Target, a bacterial anti-sigma factor antagonist: MDLGLESSERDGFSVLAVSGEVDVATVPRLREQLHGLVAAGSTRIIVDLDSVDFLDSTGLGVLVGALKRVRSHDGTLSLVCTQPRIRKVFEVTGLTKVFDLFDSVDEAVAGTEG

Starting design, a 69-residue minibinder: SDELEEIIEDVEETLAFIEKLIENLKKKLKKAGDEDAEFIREMIKFDENDARKYRKHLKRLREELRRRQ

Co-folded model of the target and the binder:
């Protein structure tokens, strides 16, 4: 069971690259990292899911919680995901209406006003 | 501690989200085509298993909180 988390900065955005499996066993690490970014004052966040192998509803719940927190600080949280199987998770749950999904970090930066 | 209480609150919020999502997925399953129906059934199965795990985790966290008081 592997989860990889790497944070970086890009054009004023905090980018969190997620790799591996996001499920009930690994989600506490994802939650802590996102909470830490918001607590440190990050208000423009991109979560890059393009290296994620598996994403279940516990992962979705953490992402929704993070979106709510950043929006309470007038910020944004966008997603990067090109994998059809992962995108289908967002589609069947109706969360494509909640999250902006982009094909790349570059597009997420360009698609979000600074 | 305040940190443990925050963790409990986050876990409670996630559990509530999963339970609501299961309810909504079951409604969508009634209208789904064959392709989506199988995908949705698998999601419900995983979500119900995850909800059981989250309830156990939450119980342990609440017991830990009581021990610290």
């Amino acid at each position: 069971m592997d989860l990889g988390l790497e944070s970086s900065e890009r054009d004023g955005f905090s980018v969190l690259a997620v790799s591996g499996e996001v499920d009930v066993a690994t989600v506490p690490r994802l939650r802590e990292q996102l909470h830490g970014l918001v607590a440190a004052g990050s208000t423009r966040i991109i979560v890059d899911l393009d290296s994620v192998d598996f994403l279940d509803s516990t992962g979705l719940g953490v992402l929704v919680g993070a979106l709510k927190r950043v929006r309470s600080h007038d910020g944004t949280l966008s997603l990067v995901c090109t994998q059809p199987r992962i995108r289908k998770v967002f589609e069947v749950t109706g969360l494509t209406k909640v999250f902006d999904l982009f094909d790349s970090v570059d597009e997420a930066v360009a698609g979000t006003e600074g | 501690s305040d940190e443990l209480e925050e963790i409990i609150e986050d876990v409670e919020e996630t559990l509530a989200f999963i339970e609501k999502l299961i309810e909504n997925l079951k409604k969508k399953l009634k209208k789904a085509g064959d392709e989506d129906a199988e995908f949705i059934r698998e999601m419900i199965k995983f979500d119900e298993n995850d909800a059981r795990k989250y309830r156990k985790h939450l119980k342990r966290l609440r017991e830990e909180l009581r021990r610290r008081q």

The target's site is mostly helical. It includes nonpolar patches around Val24 to Pro28, Leu60 to Val64 and Val89 to Val92, along with the polar Ser57, Thr58 and Thr93 and the charged Arg31 and Lys88. The binder faces it with two helices, and all mutations are in the binder. Every structure and effect described here is a model's prediction, untested by experiment.

What happens when Thr14 to Leu and Ile18 to Val, in helix 1, are combined with Asp50 to Asn, in helix 2?

Result: Computed binding goes up, and all three mutations are kept. Leu14 trades a hydrogen bond to the target's Arg31 for packing against Gly61 and Val62, while the binder's Glu13 gains a salt bridge to Arg31. Val18 retains the contact with target Thr58. Asp50 lay near the target's like-charged Asp56, whereas Asn50 hydrogen-bonds to it. Added nonpolar contact and relief of repulsion may both contribute.

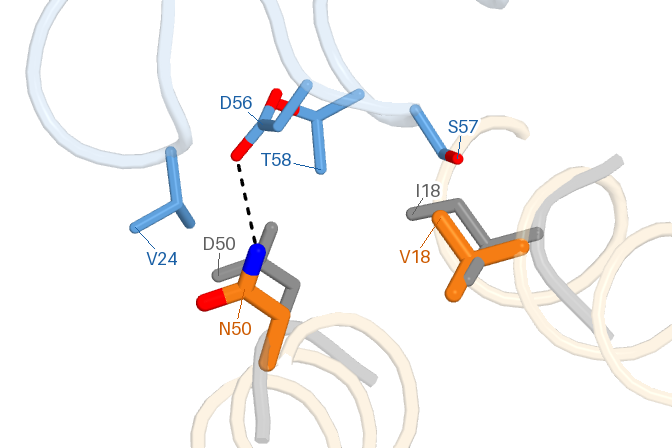
Asp50 to Asn and Ile18 to Val near target Val24, Asp56, Ser57 and Thr58, with old side chains gray, new ones orange and target residues blue. Only one of the repeated predictions is pictured each time, with dashes for its possible hydrogen bonds; a bond that most other predictions lack is treated as absent in the text.

How does this new design respond to Asp10 to Phe, in helix 1?

Result: Predicted affinity is essentially unchanged, so Asp10 stays. The ring lies against the target's Pro28, Arg31 and Val62, but both Asp10 and Glu13 lose their salt bridges to Arg31. The gains and losses may cancel.

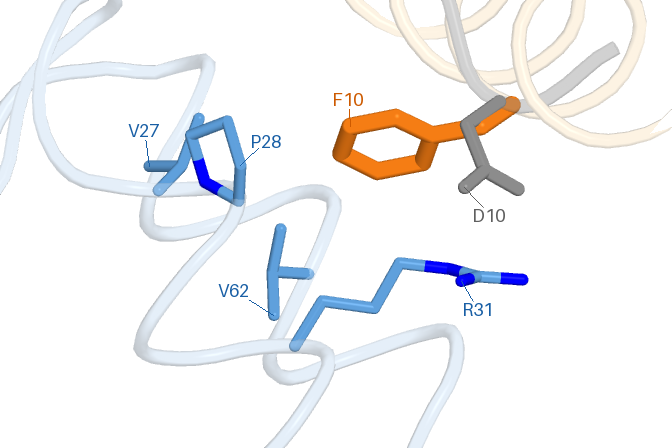
Asp10 to Phe beside target Val27, Pro28, Arg31 and Val62.

What is the joint effect of Lys28 to Arg, in helix 1, and Phe46 to Ser and Asn50 to Phe, in helix 2?

Result: The set is expected to enhance affinity and is carried forward. Position 28 shifts from the target's Val92 to Thr93. Ser46 gives up the old ring's contacts with target Phe54 and Asp56, while Phe50 exchanges the hydrogen bond to Asp56 for packing against Val24 and Thr58. A ring may suit those methyl-bearing side chains, though no mutation here can be credited alone.

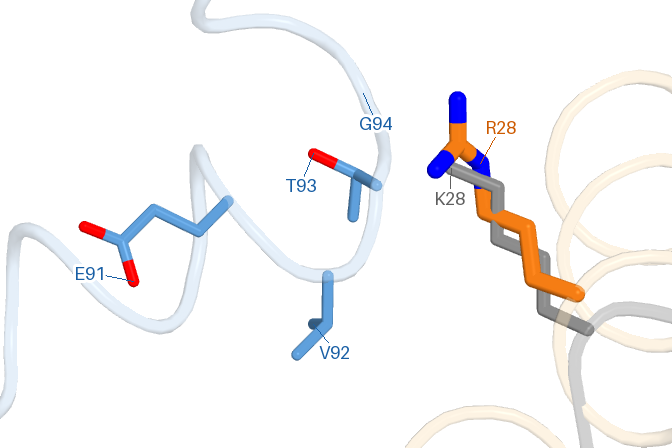
Lys28 to Arg near target Glu91, Val92, Thr93 and Gly94.

Suppose Leu14 to Val, Leu21 to Ala and Phe39 to Val shrink side chains on both helices. What follows?

Result: The predicted effect is strongly negative, and the model cannot place the binder reliably. In the best design so far, Leu14 covers the target's Thr58 and Gly61, Leu21 meets Ser57 and Thr93, and Phe39 rests against Lys88, Val89 and Val92. The shorter replacements probably leave gaps.

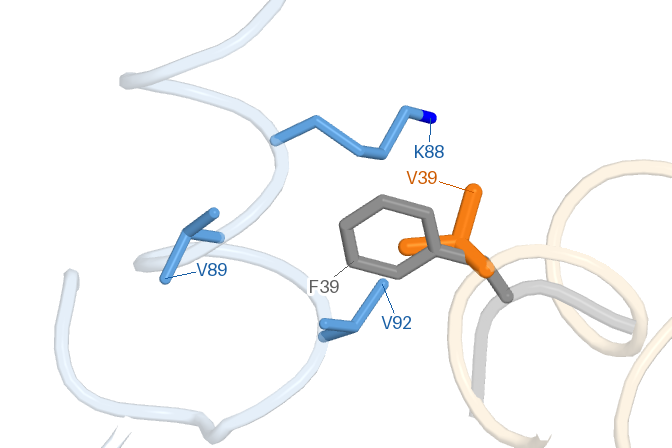
Phe39 to Val beside target Lys88, Val89 and Val92.

What does Asp47 to Ala, in helix 2, do on its own?

Result: Computed binding goes down sharply. Asp47 hydrogen-bonds to the target's Ser57, which alanine only grazes. With no other mutation present, the likely cause is leaving that serine without its polar partner.

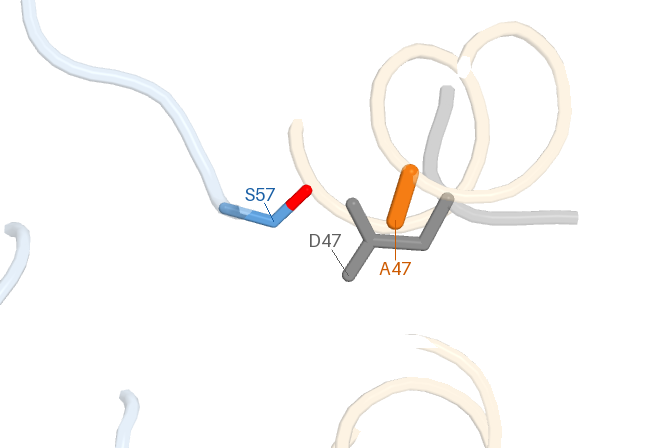
Asp47 to Ala opposite target Ser57.

How does Asp10 to Ser compare with the best design so far?

Result: The predicted effect is neutral, and the mutation is dropped. Serine touches the target's Arg31 much as aspartate does, suggesting that the negative charge adds little in this design.

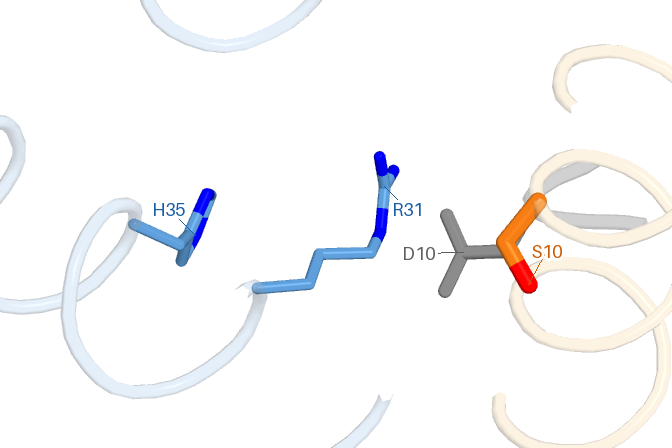
Asp10 to Ser near target Arg31 and His35.

What about Glu13 to Asp, Leu14 to His and Leu21 to Met, all in helix 1?

Result: This variant is expected to reduce affinity greatly. The shorter Asp13 loses the salt bridge that Glu13 makes in this design with the target's Arg69. Met21 keeps target Thr93 but loses Ser57, and the binder's Asp10 leaves Arg31. His14 still meets Thr58 and Gly61, and adds hydrogen bonds to Arg31 and the Thr58 backbone. These evidently do not compensate, perhaps because burying a polar ring is costly.

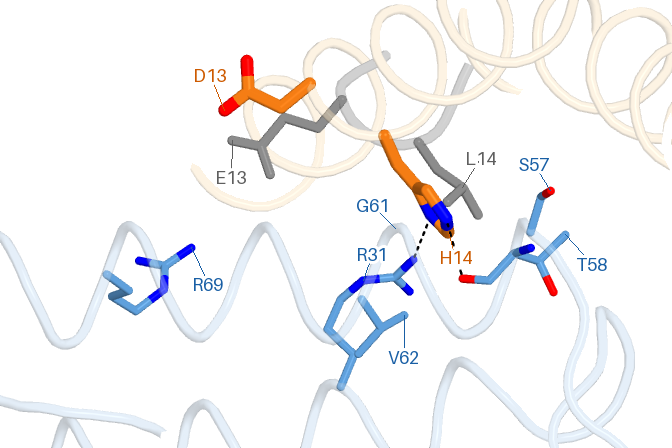
Leu14 to His and Glu13 to Asp among target Arg31, Thr58, Gly61, Val62 and Arg69.

What does Asp10 to Phe do now that the binder carries Arg28, Ser46 and Phe50?

Result: Here it is expected to help, and Phe10 joins the best design so far. Aspartate touched only the target's Arg31, while the ring also reaches the nonpolar Pro28 and Val62. These are the same contacts it made earlier, but this time no salt bridge is sacrificed, which may explain the difference.

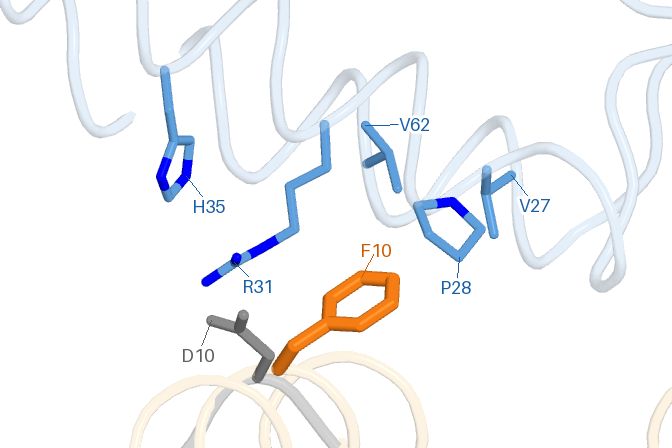
Asp10 to Phe with target Val27, Pro28, Arg31, His35 and Val62.

How does the binder fare with Glu6 to Gly, in helix 1, plus Asp47 to Ala and Tyr54 to Leu, in helix 2?

Result: The combination is expected to hurt badly, and no dependable binding arrangement emerges. Asp47 supplied the hydrogen bond to the target's Ser57, and Tyr54 lay against Val24. Glu6 had no lasting target contact, although glycine can destabilize a helix. Given its earlier effect, Ala47 could account for much of the drop.

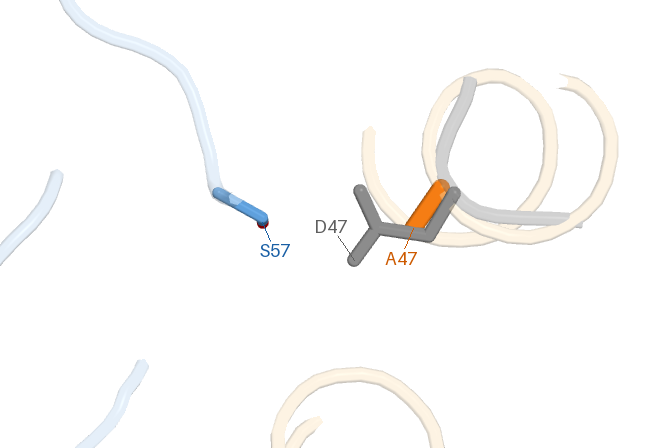
Asp47 to Ala near target Ser57, with the variant overlaid on the earlier design's pose.

What comes of altering charges with Glu5 to Arg, in helix 1, and Glu48 to Lys and Lys53 to Thr, in helix 2?

Result: Computed binding holds about level, and none is retained. These positions make no consistent contact with the target before or after, which probably explains their tolerance.

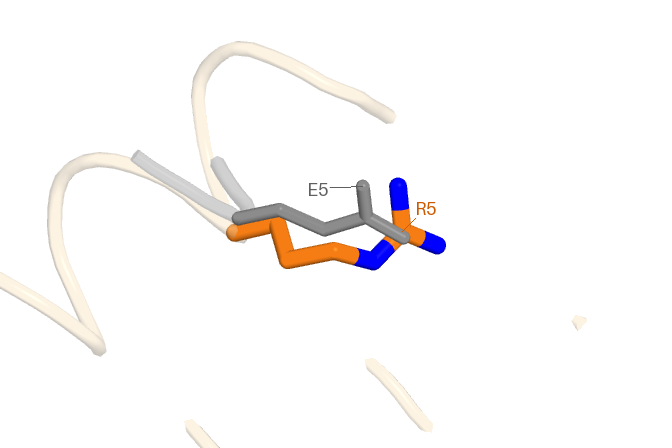
Glu5 to Arg, with no target residue close enough to draw.

What is the effect of Leu14 to Phe and Phe17 to Ala, in helix 1, together with Phe50 to Asp, in helix 2?

Result: Predicted affinity falls steeply, and the binder's position becomes uncertain. Phe17 covered the target's Leu60, Gly61 and Val64, a span alanine is unlikely to fill. A ring at 14 may crowd Thr58 and Gly61, where leucine fitted. Asp50 removes the ring from Val24 and Thr58 and may restore repulsion with Asp56. These possible causes cannot be separated.

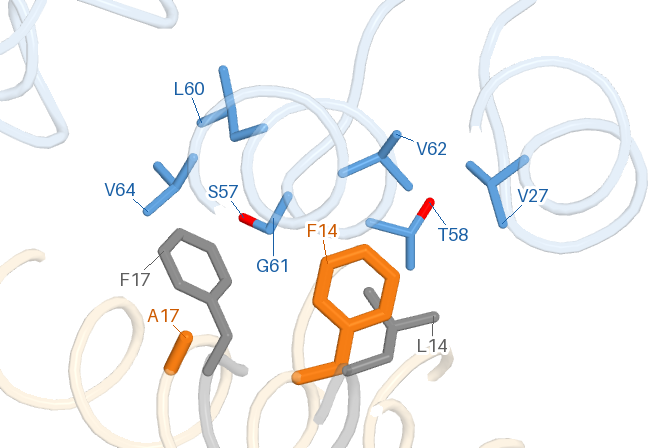
Leu14 to Phe and Phe17 to Ala facing target Thr58, Leu60, Gly61, Val62 and Val64.

Does His57 to Ile, in the binder's helix 2, change anything?

Result: No appreciable change in affinity is expected, so histidine remains. Neither side chain engages the target, leaving the added nonpolar surface without a partner there.

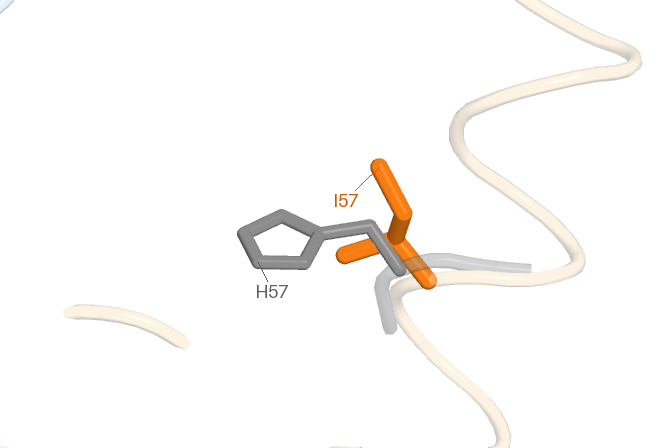
His57 to Ile, with no target residue near enough to show.

With Phe10 in place, what does Asp47 to Ala do?

Result: Once again the predicted effect is large and negative. The hydrogen bond to the target's Ser57 disappears, as does Glu13's salt bridge, which in this design is with Arg31. The binder's Val18 gains contact with Ser57, but a nonpolar neighbor seems a poor substitute for a hydrogen-bond acceptor.

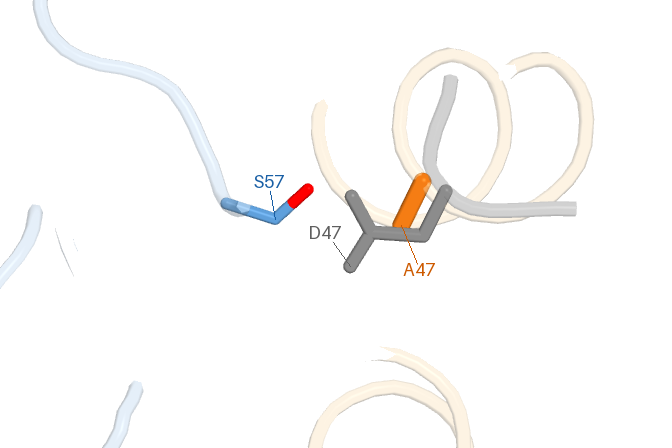
Asp47 to Ala beside target Ser57.

What happens with Glu13 to Tyr and Leu21 to Asp, in helix 1, and Glu35 to Phe, in helix 2?

Result: Computed binding drops heavily, with no trustworthy model of the complex. Glu13 and Glu35 formed salt bridges with the target's Arg31 and Lys88, which uncharged rings cannot do. Asp21 would also put a charge where leucine fitted against Ser57 and Thr93. Any of these could contribute.

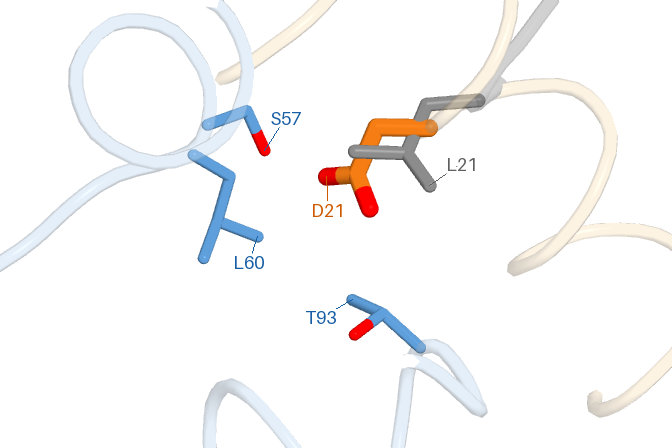
Leu21 to Asp near target Ser57, Leu60 and Thr93, with the variant superimposed on the earlier design's pose.

How much does Glu38 to Asp, in helix 2, matter?

Result: The predicted effect is negligible, and Glu38 stays. The mutation preserves the charge, and neither residue has a regular partner on the target.

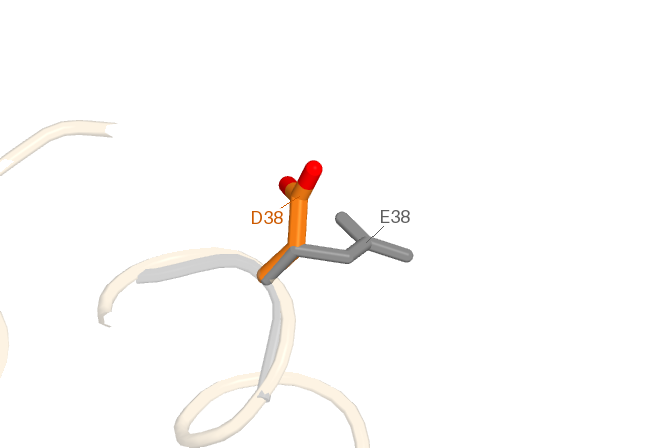
Glu38 to Asp, with no target residue within drawing range.

What follows from Phe10 to Ala, in helix 1, with Phe39 to Tyr and Ile40 to Glu, in helix 2?

Result: These mutations are expected to reduce affinity substantially, and the binder is modelled in a different orientation. Position 10 leaves the target's Pro28, Arg31 and Val62 and turns up at Val92. Phe39 had covered Lys88, Val89 and Val92, with Ile40 also on Val92, but neither replacement maintains target contact. Losing one ring while adding a hydroxyl and a charge at a nonpolar patch plausibly undermines the original fit.

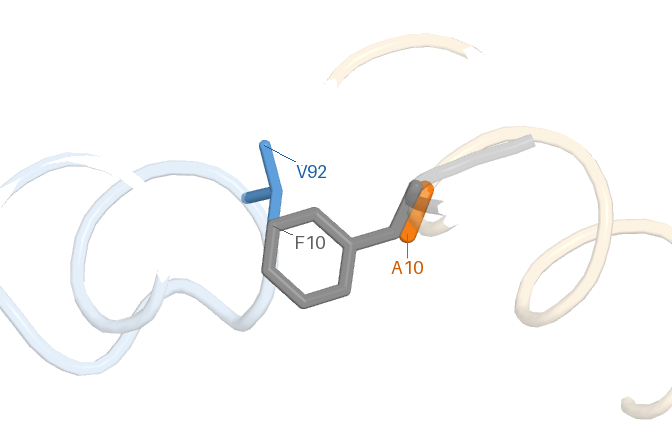
Phe10 to Ala near target Val92, with the old binder overlaid on the new pose.

What do Phe17 to Glu, Val18 to Ile and Leu21 to Gln do together in helix 1?

Result: The variant is expected to hurt binding severely, and the model finds no convincing placement. Glu17 would bring a charge to the target's Leu60, Gly61 and Val64, and Gln21 a polar amide to leucine's place by Ser57 and Thr93. Ile18 seems a less likely cause, since it restores the starting residue where valine only brushed Ser57.

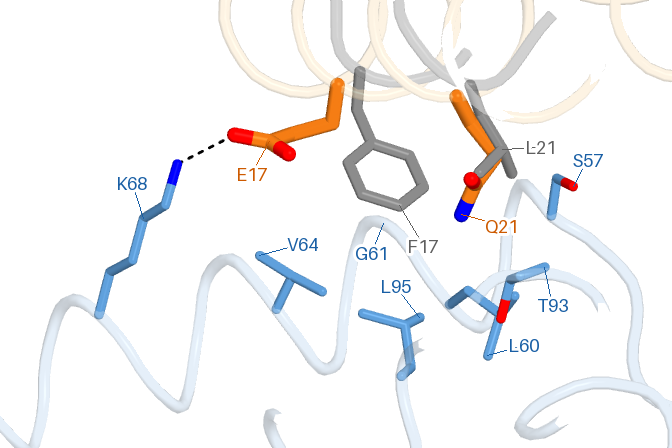
Phe17 to Glu and Leu21 to Gln near target Ser57, Leu60, Gly61, Val64 and Thr93.

The best design overall carries Asp10 to Phe, Thr14 to Leu, Ile18 to Val, Lys28 to Arg, Phe46 to Ser and Asp50 to Phe. It is predicted to bind far better than the start, and its interface is modelled with confidence.

Its sequence: SDELEEIIEFVEELLAFVEKLIENLKKRLKKAGDEDAEFIREMIKSDENFARKYRKHLKRLREELRRRQ

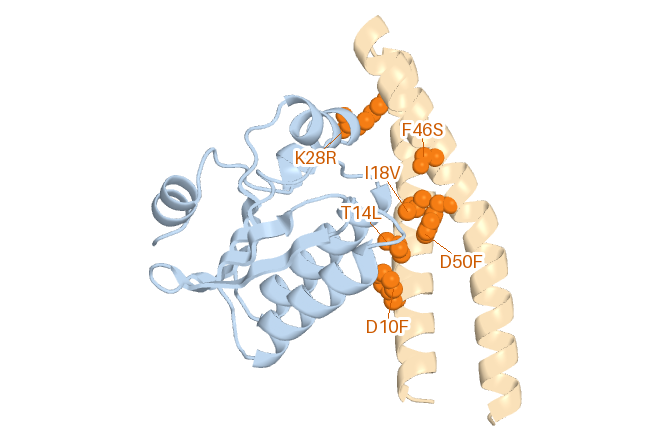
The whole final complex, with the target pale blue, the binder pale orange and side chains that differ from the start as orange spheres.

For this target, the predictions favor broad nonpolar coverage with well-placed polar partners. On helix 1, that means an aromatic ring at 10 over the target's Pro28, Arg31 and Val62, leucine at 14 against Thr58 and Gly61, phenylalanine at 17 over Leu60 to Val64, and leucine at 21 by Ser57 and Thr93. On helix 2, it means hydrophobic Phe39, Ile40 and Met43 around the target's Val89, Val92 and Thr93, and aromatic Phe50 and Tyr54 by Val24. Among the polar contacts, the Asp47 hydrogen bond to target Ser57 has the clearest support, while Glu13 pairs with Arg31, and Glu35 and Asp36 with Lys88.

The predictions argue against removing that hydrogen bond. They also disfavor shrinking the hydrophobic side chains at 14, 17, 21, 39 and 40 or making them polar, and placing an acid at 50 near the target's Asp56, although this evidence comes from combined mutations. The substitutions tried at binder positions 5, 38, 48, 53 and 57, which lie off the interface, leave computed binding about the same.